# Fitting a minibinder to a Weissella InsH-domain protein

How can a binder cover hydrophobic side chains while accommodating the charged and polar groups beside them? That is the problem on this largely helical site of a transposase InsH N-terminal domain-containing protein from Weissella.

Target sequence: MGKYHVTNYEQMSFDDFNQPSGLPIDRDNRWVVRADNIPWHDLEKQYALVFTSNRGPKPLPFRLVFGALMIQQLLELTDEETLEQIKENPYLQYFVGQSGYVYQRPFSSSTLSRARQRIGDDEVLAMVDQIEEMMIAKGVTSKIGKRHQ

Starting binder, 94 residues: MSENEKAREEFFDEIFKTFDKLYKKKGVPEEEQEKYNKILEEQKEKSSDLSPEQYKEAQKEVDKVIDKILKKAVSSKFIAIIVLYIFLVLEMLR

Folding the sequences together gives this model.
């Protein structure tokens, strides 16, 4: 059994992301721009203070799980579709804080469902909607989803 | 005290008053009230010094979300969302 290695993935830049060979670097990709404008580390700290006790096992990284929930809400995907999209799209892997492209799902669909239930469906929706409205209002990105007000 | 520090104090004074009303209206247990108030105090201590105009804008955005949430018959989890939203608004206005 090998040792566990802790990888620091928080607030990395796209320049640090290991893209597959032959893919053009698109720093203006809508997911790259969004990821760079979300304060993932600070959100994780506030989330941990609000939603979790001071005990229990270490959860998956916040950016990984909440980023997947954001993708799911913005693209209106099922749990299974969300994980497939992340597996197939290196920009989505950057968005959720992966250090490089790997053709794998980041975690199981039941893990995504449990994370959504822990936060609450309405609470996830409200957080995602607010982050997106702020991004659009500041001119950081265009809409991703089919519908928007 | 600078203009910015005064604006921060006034902004959070209004936030604490608003949360006290929310706690009473939603019947939030005192231990949860203490948790949220502690988080709000930490946000106040660590918040950036925004300008008075930026704090006025932040107040407008927070008021909109509070009004929306008050129209729903919801659990205390929505109070937690307001706490996170206040943080988000302050970060975006920097």
């Amino acid at each position: 059994m090998g040792k566990y290695h802790v990888t620091n993935y928080e607030q990395m830049s796209f320049d640090d992301f290991n893209q597959p060979s032959g893919l053009p670097i698109d720093r203006d990709n809508r997911w790259v721009v969004r990821a760079d404008n979300i304060p993932w580390h600070d959100l994780e700290k506030q989330y941990a203070l609000v939603f979790t006790s001071n005990r229990g096992p270490k959860p998956l990284p916040f950016r990984l799980v909440f980023g997947a929930l954001m993708i799911q809400q913005l693209l209106e995907l099922t749990d299974e579709e969300t994980l497939e999209q992340i597996k197939e799209n290196p920009y989505l892997q950057y968005f959720v804080g992966q250090s490089g492209y790997v053709y794998q799902r980041p975690f199981s669909s039941s893990t995504l469902s449990r994370a959504r239930q822990r936060i609450g469906d309405d609470e996830v929706l409200a957080m995602v909607d607010q982050i997106e409205e702020m991004m659009i209002a500041k001119g950081v990105t265009s809409k991703i989803g089919k519908r928007h007000q | 005290m600078s203009e910015n520090e005064k604006a921060r104090e006034e902004f959070f004074d209004e936030i604490f008053k608003t949360f006290d009303k929310l706690y009473k209206k939603k019947g939030v247990p005192e231990e949860e009230q203490e948790k949220y108030n502690k988080i709000l105090e930490e946000q106040k201590e660590k918040s950036s010094d925004l300008s008075p105009e930026q704090y006025k804008e932040a107040q407008k955005e927070v008021d909109k979300v509070i009004d929306k949430i008050l129209k729903k018959a919801v659990s205390s989890k929505f109070i937690a969302i307001i706490v996170l939203y206040i943080f988000l608004v302050l970060e975006m206005l920097r």

All structures and effects here come from computation and interface scoring, not experiment. Substitutions are in the binder, and each variant is compared with the working design, the best so far.

## A to T at position 80, L to W at position 84

What does extra bulk in helix 4 do?

The variant ranks about the same and is not kept. T80 retains alanine's contacts with target V50 and F51. W84 keeps target M127 but trades Q46 and F51 for L43, F62 and F66, suggesting room for a large ring.

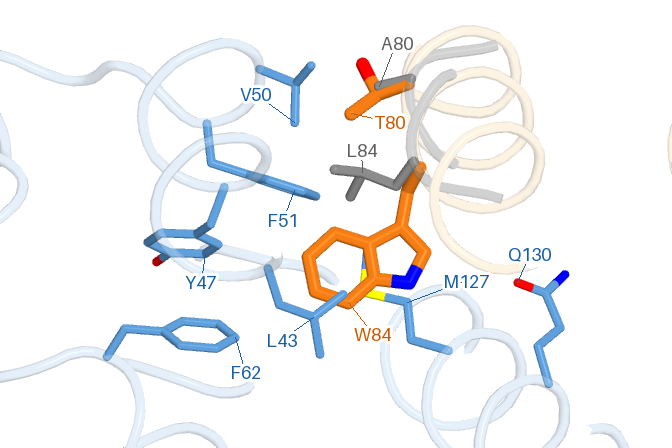
L to W at position 84 and A to T at position 80 (old side chains gray, new orange), with target L43, F51, F62 and M127 in blue. Dashes in these pictures mark polar contacts in a single prediction; a bond that most other predictions lack is treated as absent in the text.

## E to Q at position 42, E to I at position 61

What follows from removing two acids?

The variant ranks better and becomes the working design. Position 42 still only grazes target L49, while I61 brings helix 3 against target Q130. Binder K77 also gains contacts with target Q117 and R118. Neither substitution can take sole credit.

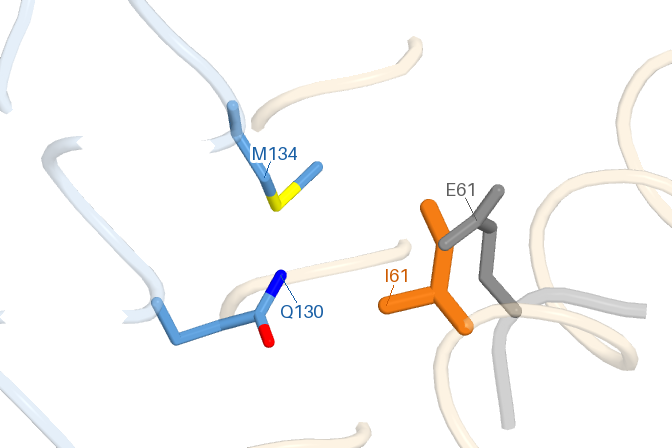
E to I at position 61, with target Q130 and M134.

## K to R at position 68, K to I at position 77

How does replacing these lysines affect the design?

It is expected to hurt. R68 only brushes target D122 and A126. In helix 4, K77 hydrogen-bonds to the backbone of target Q117 and R118, whereas I77 rests on target F51. Isoleucine's side chain cannot donate such bonds, a plausible cost.

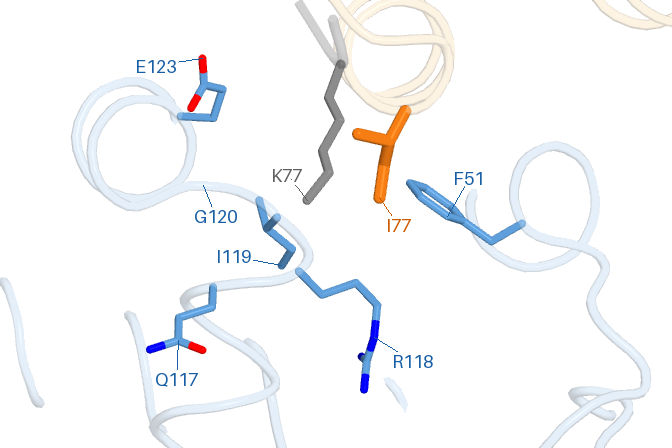
K to I at position 77, with target F51, Q117 and R118.

## Y to I at position 36, R to W at position 94

What happens with changes in helix 2 and the tail?

The variant ranks far worse, and no reliable complex is predicted. Y36 has no stable target contact and R94 only skims target K138, so the contacts do not explain this.

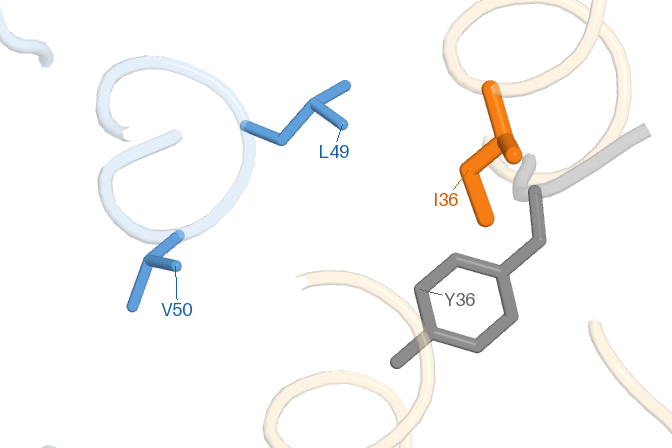
Y to I at position 36, with target L49 and V50.

## I to E at position 61, A to G at position 80

What comes of restoring an acid and removing a methyl?

The score is essentially unchanged, and the working design stays. E61 leaves target Q130 for M134, near the like-charged E133, while G80 loosens contact with target F51. Isoleucine at 61 appears dispensable here.

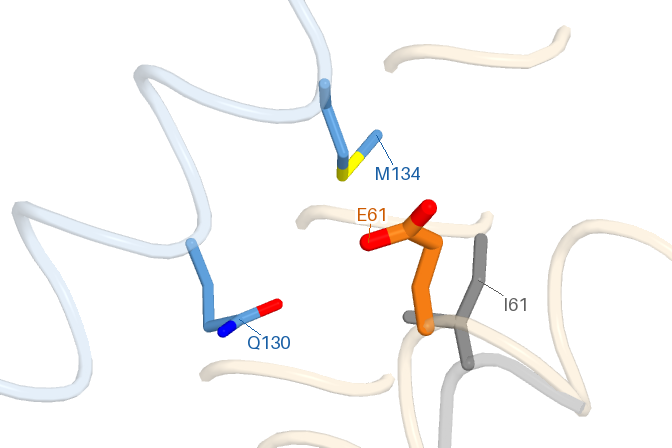
I to E at position 61, with target Q130 and M134.

## Q to F at position 43, F to I at position 87

What if helix 2 gains a ring and helix 4 loses one?

The result is far inferior by the score, with no dependable binding arrangement. Binder Q43 lightly touches target Q46, while F87 covers target D42, L43 and Q46. Losing that broad cover may matter, though position 43 could contribute.

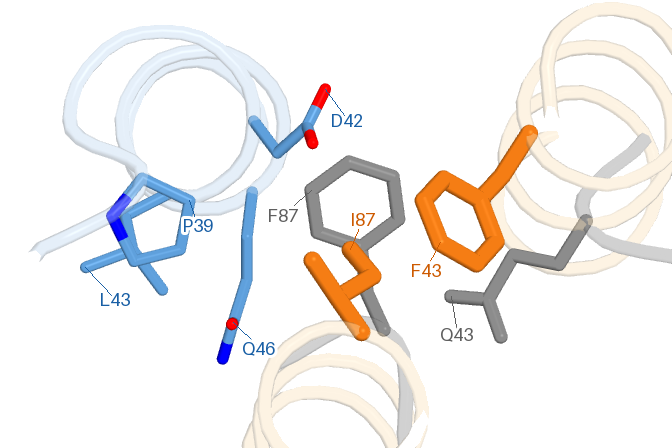
F to I at position 87 and Q to F at position 43, with target D42, L43 and Q46.

## Q to Y at position 43, I to V at position 61

How do tyrosine and valine compare with the residues they replace?

Predicted binding is weaker. Y43 lies against target Q46 and hydrogen-bonds to it, but the shorter V61 scarcely reaches target Q130, and binder Y85 loses target M127. These losses may outweigh the new bond.

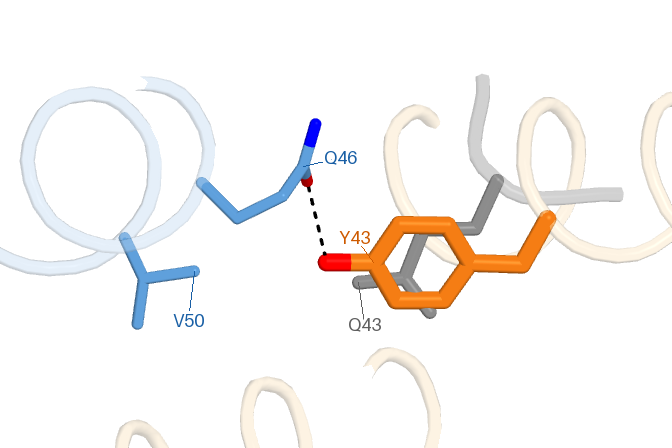
Q to Y at position 43, with target Q46 and V50.

## I to H at position 39, Y to L at position 85

What does this pair in helices 2 and 4 do?

It ranks worse. H39 keeps target L49 and adds V50, placing a polar ring against hydrophobic groups. L85 keeps target M127 but gives up tyrosine's contact with Q130. Either could be responsible.

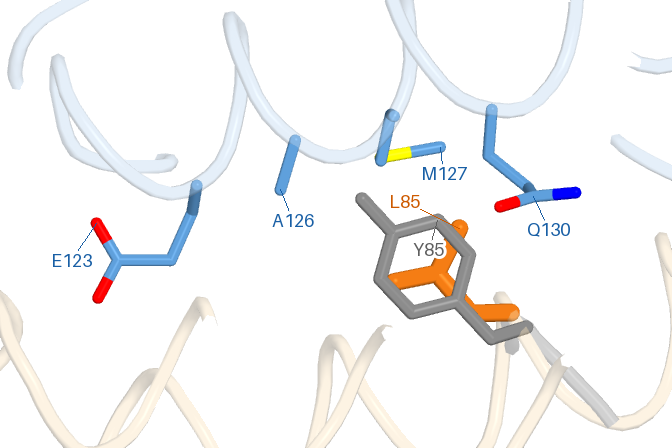
Y to L at position 85, with target M127 and Q130.

## F to T at position 87, L to I at position 93

How do two beta-branched residues fare?

The variant is inferior by the score. In the tail, I93 preserves contact with target M134. T87 keeps target D42 and Q46 but misses L43, probably for lack of reach. A new salt bridge between binder K46 and target D42 does not compensate.

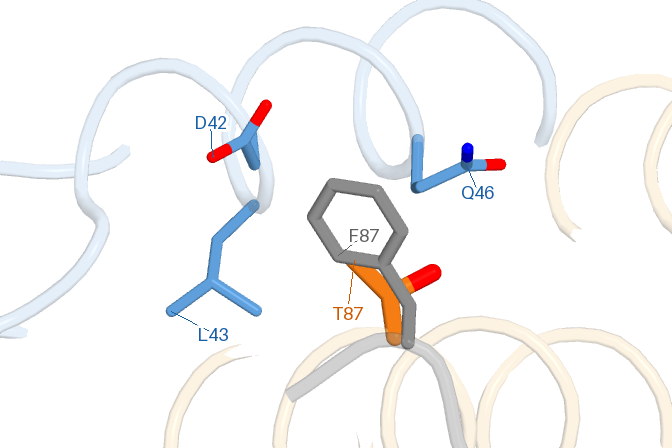
F to T at position 87, with target D42, L43 and Q46.

## K to L at position 77, Y to F at position 85

What if helix 4 sheds an amine and a hydroxyl?

The variant is predicted to bind more weakly. F85 contacts target M127 and Q130 just as tyrosine does. L77 lies against target F51 and R118 without lysine's backbone hydrogen bonds, making it the likelier cause.

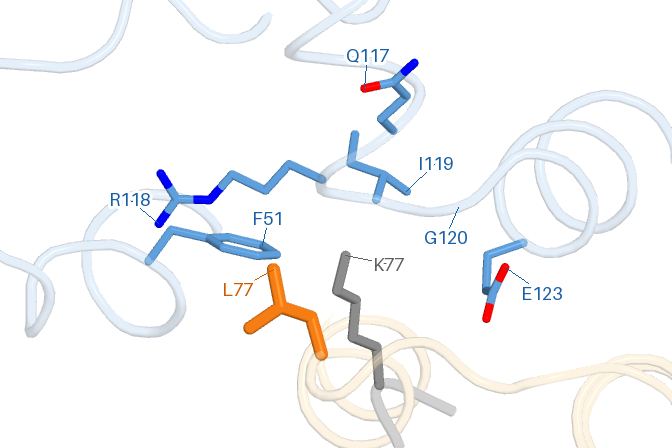
K to L at position 77, with target F51, Q117 and R118.

## K to E at position 35, K to R at position 77

What follows from reversing one charge and reshaping another?

The variant ranks far worse. E35 loses lysine's faint contact with target L49 and V50. R77 hydrogen-bonds to the backbone of target V50 instead of Q117 and R118. Positive charge alone seems insufficient at 77, although E35 may share the blame.

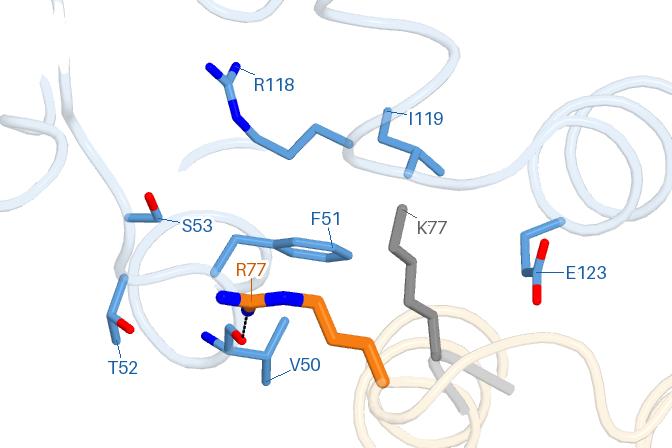
K to R at position 77, with target V50, F51 and R118.

## F to A at position 78, Y to L at position 85

How does helix 4 respond to losing two rings?

The variant is far superior by the score and becomes the working design. Position 78 still only skims target E123, and L85 contacts target M127 and Q130. In helix 3, binder V65 and I69 now meet target Q130 and A126, although K77 loses its bond to target R118.

Less bulk may let the binder settle closer. Since L85 ranks worse when paired with H39, its effect cannot be judged apart from its partner.

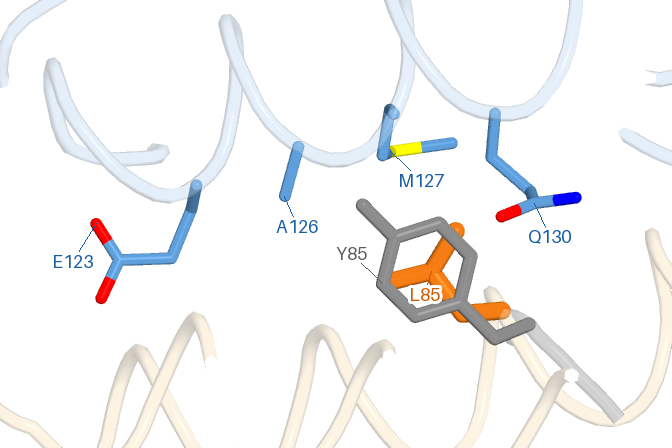
Y to L at position 85, with target A126, M127 and Q130.

## K to P at position 64, A to S at position 78

What do proline and serine bring?

They are expected to hurt. S78, like alanine, hardly meets target E123. P64 removes a salt bridge to target E133 and may distort helix 3, where binder I61 and V65 both lose target Q130.

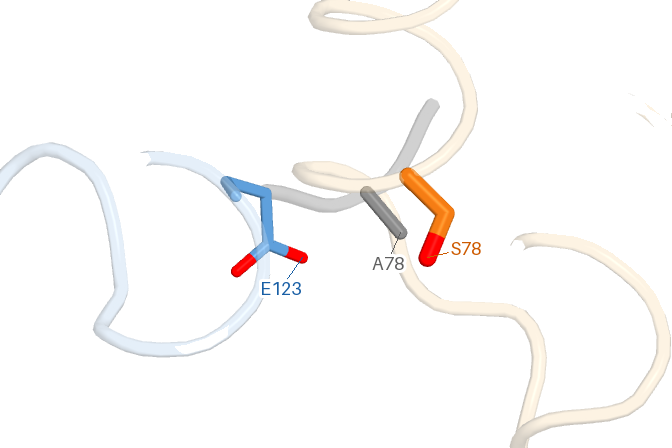
A to S at position 78, with target E123.

## F to Q at position 87, M to V at position 92

What happens with a polar residue and a shorter one late in helix 4?

The variant ranks worse. Q87 keeps target Q46 but loses D42 and L43. V92 retains target M134 and meets K138, yet loses methionine's reach to I131 and M135 and its backbone hydrogen bond to K138. Both plausibly reduce hydrophobic cover.

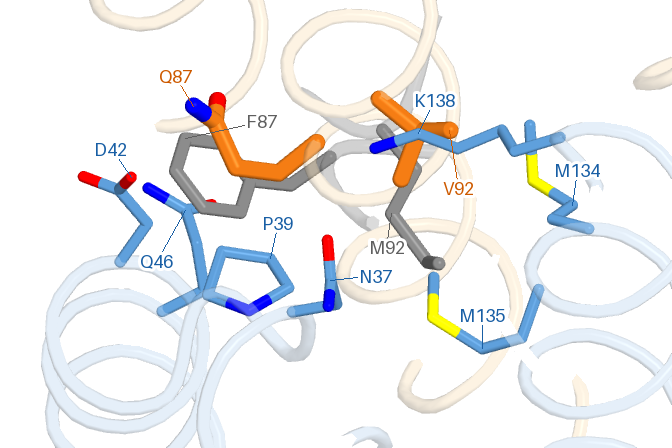
M to V at position 92 and F to Q at position 87, with target D42, Q46, M134, M135 and K138.

## A to Y at position 80, I to E at position 81

How do a ring and an acid fare side by side?

Predicted binding is far weaker, and the complex cannot be placed with confidence. A80 touches target F51, and I81 sits among target F51, I119, E123 and M127. Tyrosine may crowd the interface, while glutamate may be partly buried beside another acid.

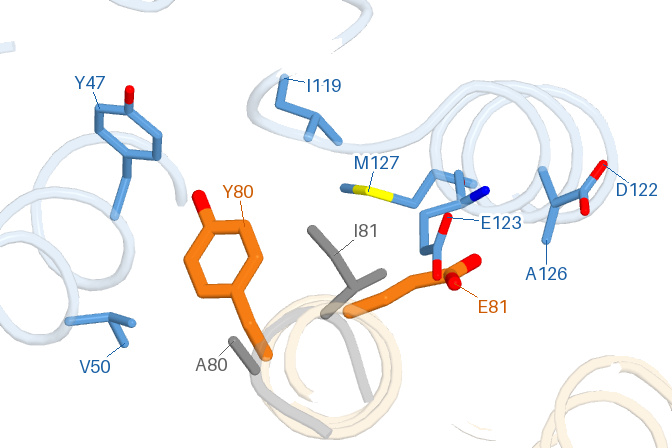
I to E at position 81 and A to Y at position 80, with target V50, I119, E123 and M127.

## A to G at position 80, I to T at position 81, L to W at position 93, R to N at position 94

What comes of trimming helix 4 while changing the tail?

The variant ranks better and is kept. G80 and T81 only brush target F51, and W93 loosens contact with target M134. However, N94 adds a backbone hydrogen bond to target K138, and binder K77 gains target F51 and bonds to the backbone of R118 and I119. These gains may offset helix 3's lost contacts with target A126 and Q130, but no substitution is isolated.

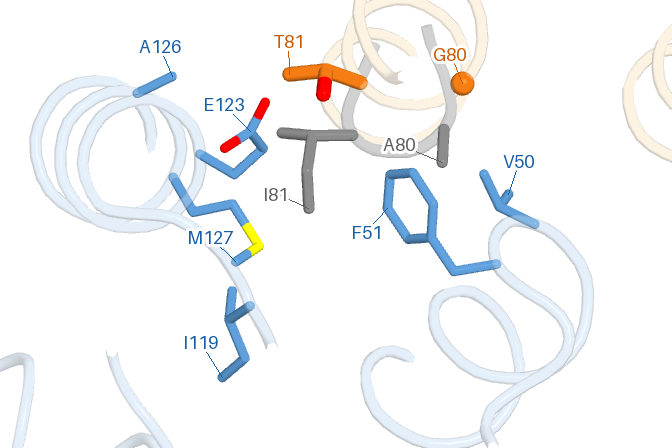
I to T at position 81 and A to G at position 80, with target F51, E123 and A126.

## What this target wants

The best design carries Q42, I61, A78, G80, T81, L85, W93 and N94. It ranks far better than the start, with a confidently predicted interface.

Final sequence: MSENEKAREEFFDEIFKTFDKLYKKKGVPEEEQEKYNKILEQQKEKSSDLSPEQYKEAQKIVDKVIDKILKKAVSSKAIGTIVLLIFLVLEMWN

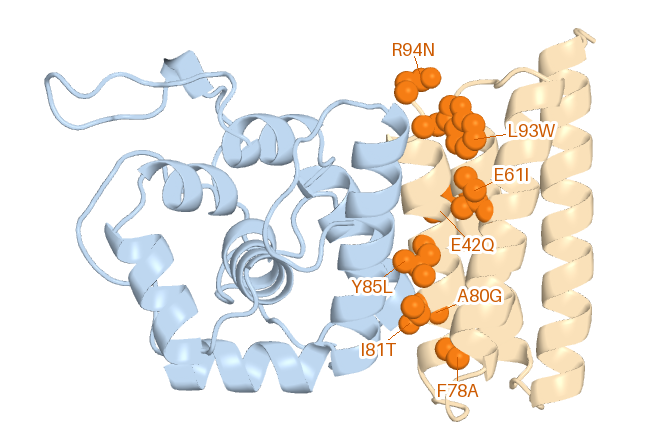
The final complex, with the target pale blue, the binder pale orange and side chains that differ from the start as orange spheres.

The predictions favor a hydrophobic face on binder helix 4. L84, L85 and L88 gather around target M127, F87 covers target D42, L43 and Q46, and the long M92 reaches target I131, M134 and M135. Polar anchors flank this face: binder K77 bonds to the target backbone near R118, and M92 and N94 make backbone hydrogen bonds to target K138. Small residues appear to suit binder positions 78, 80 and 81.

The predictions argue against replacing K77 or F87, shortening M92, putting proline at 64, or combining bulk at 80 with an acid at 81. Because every variant combines substitutions, each preference remains an inference.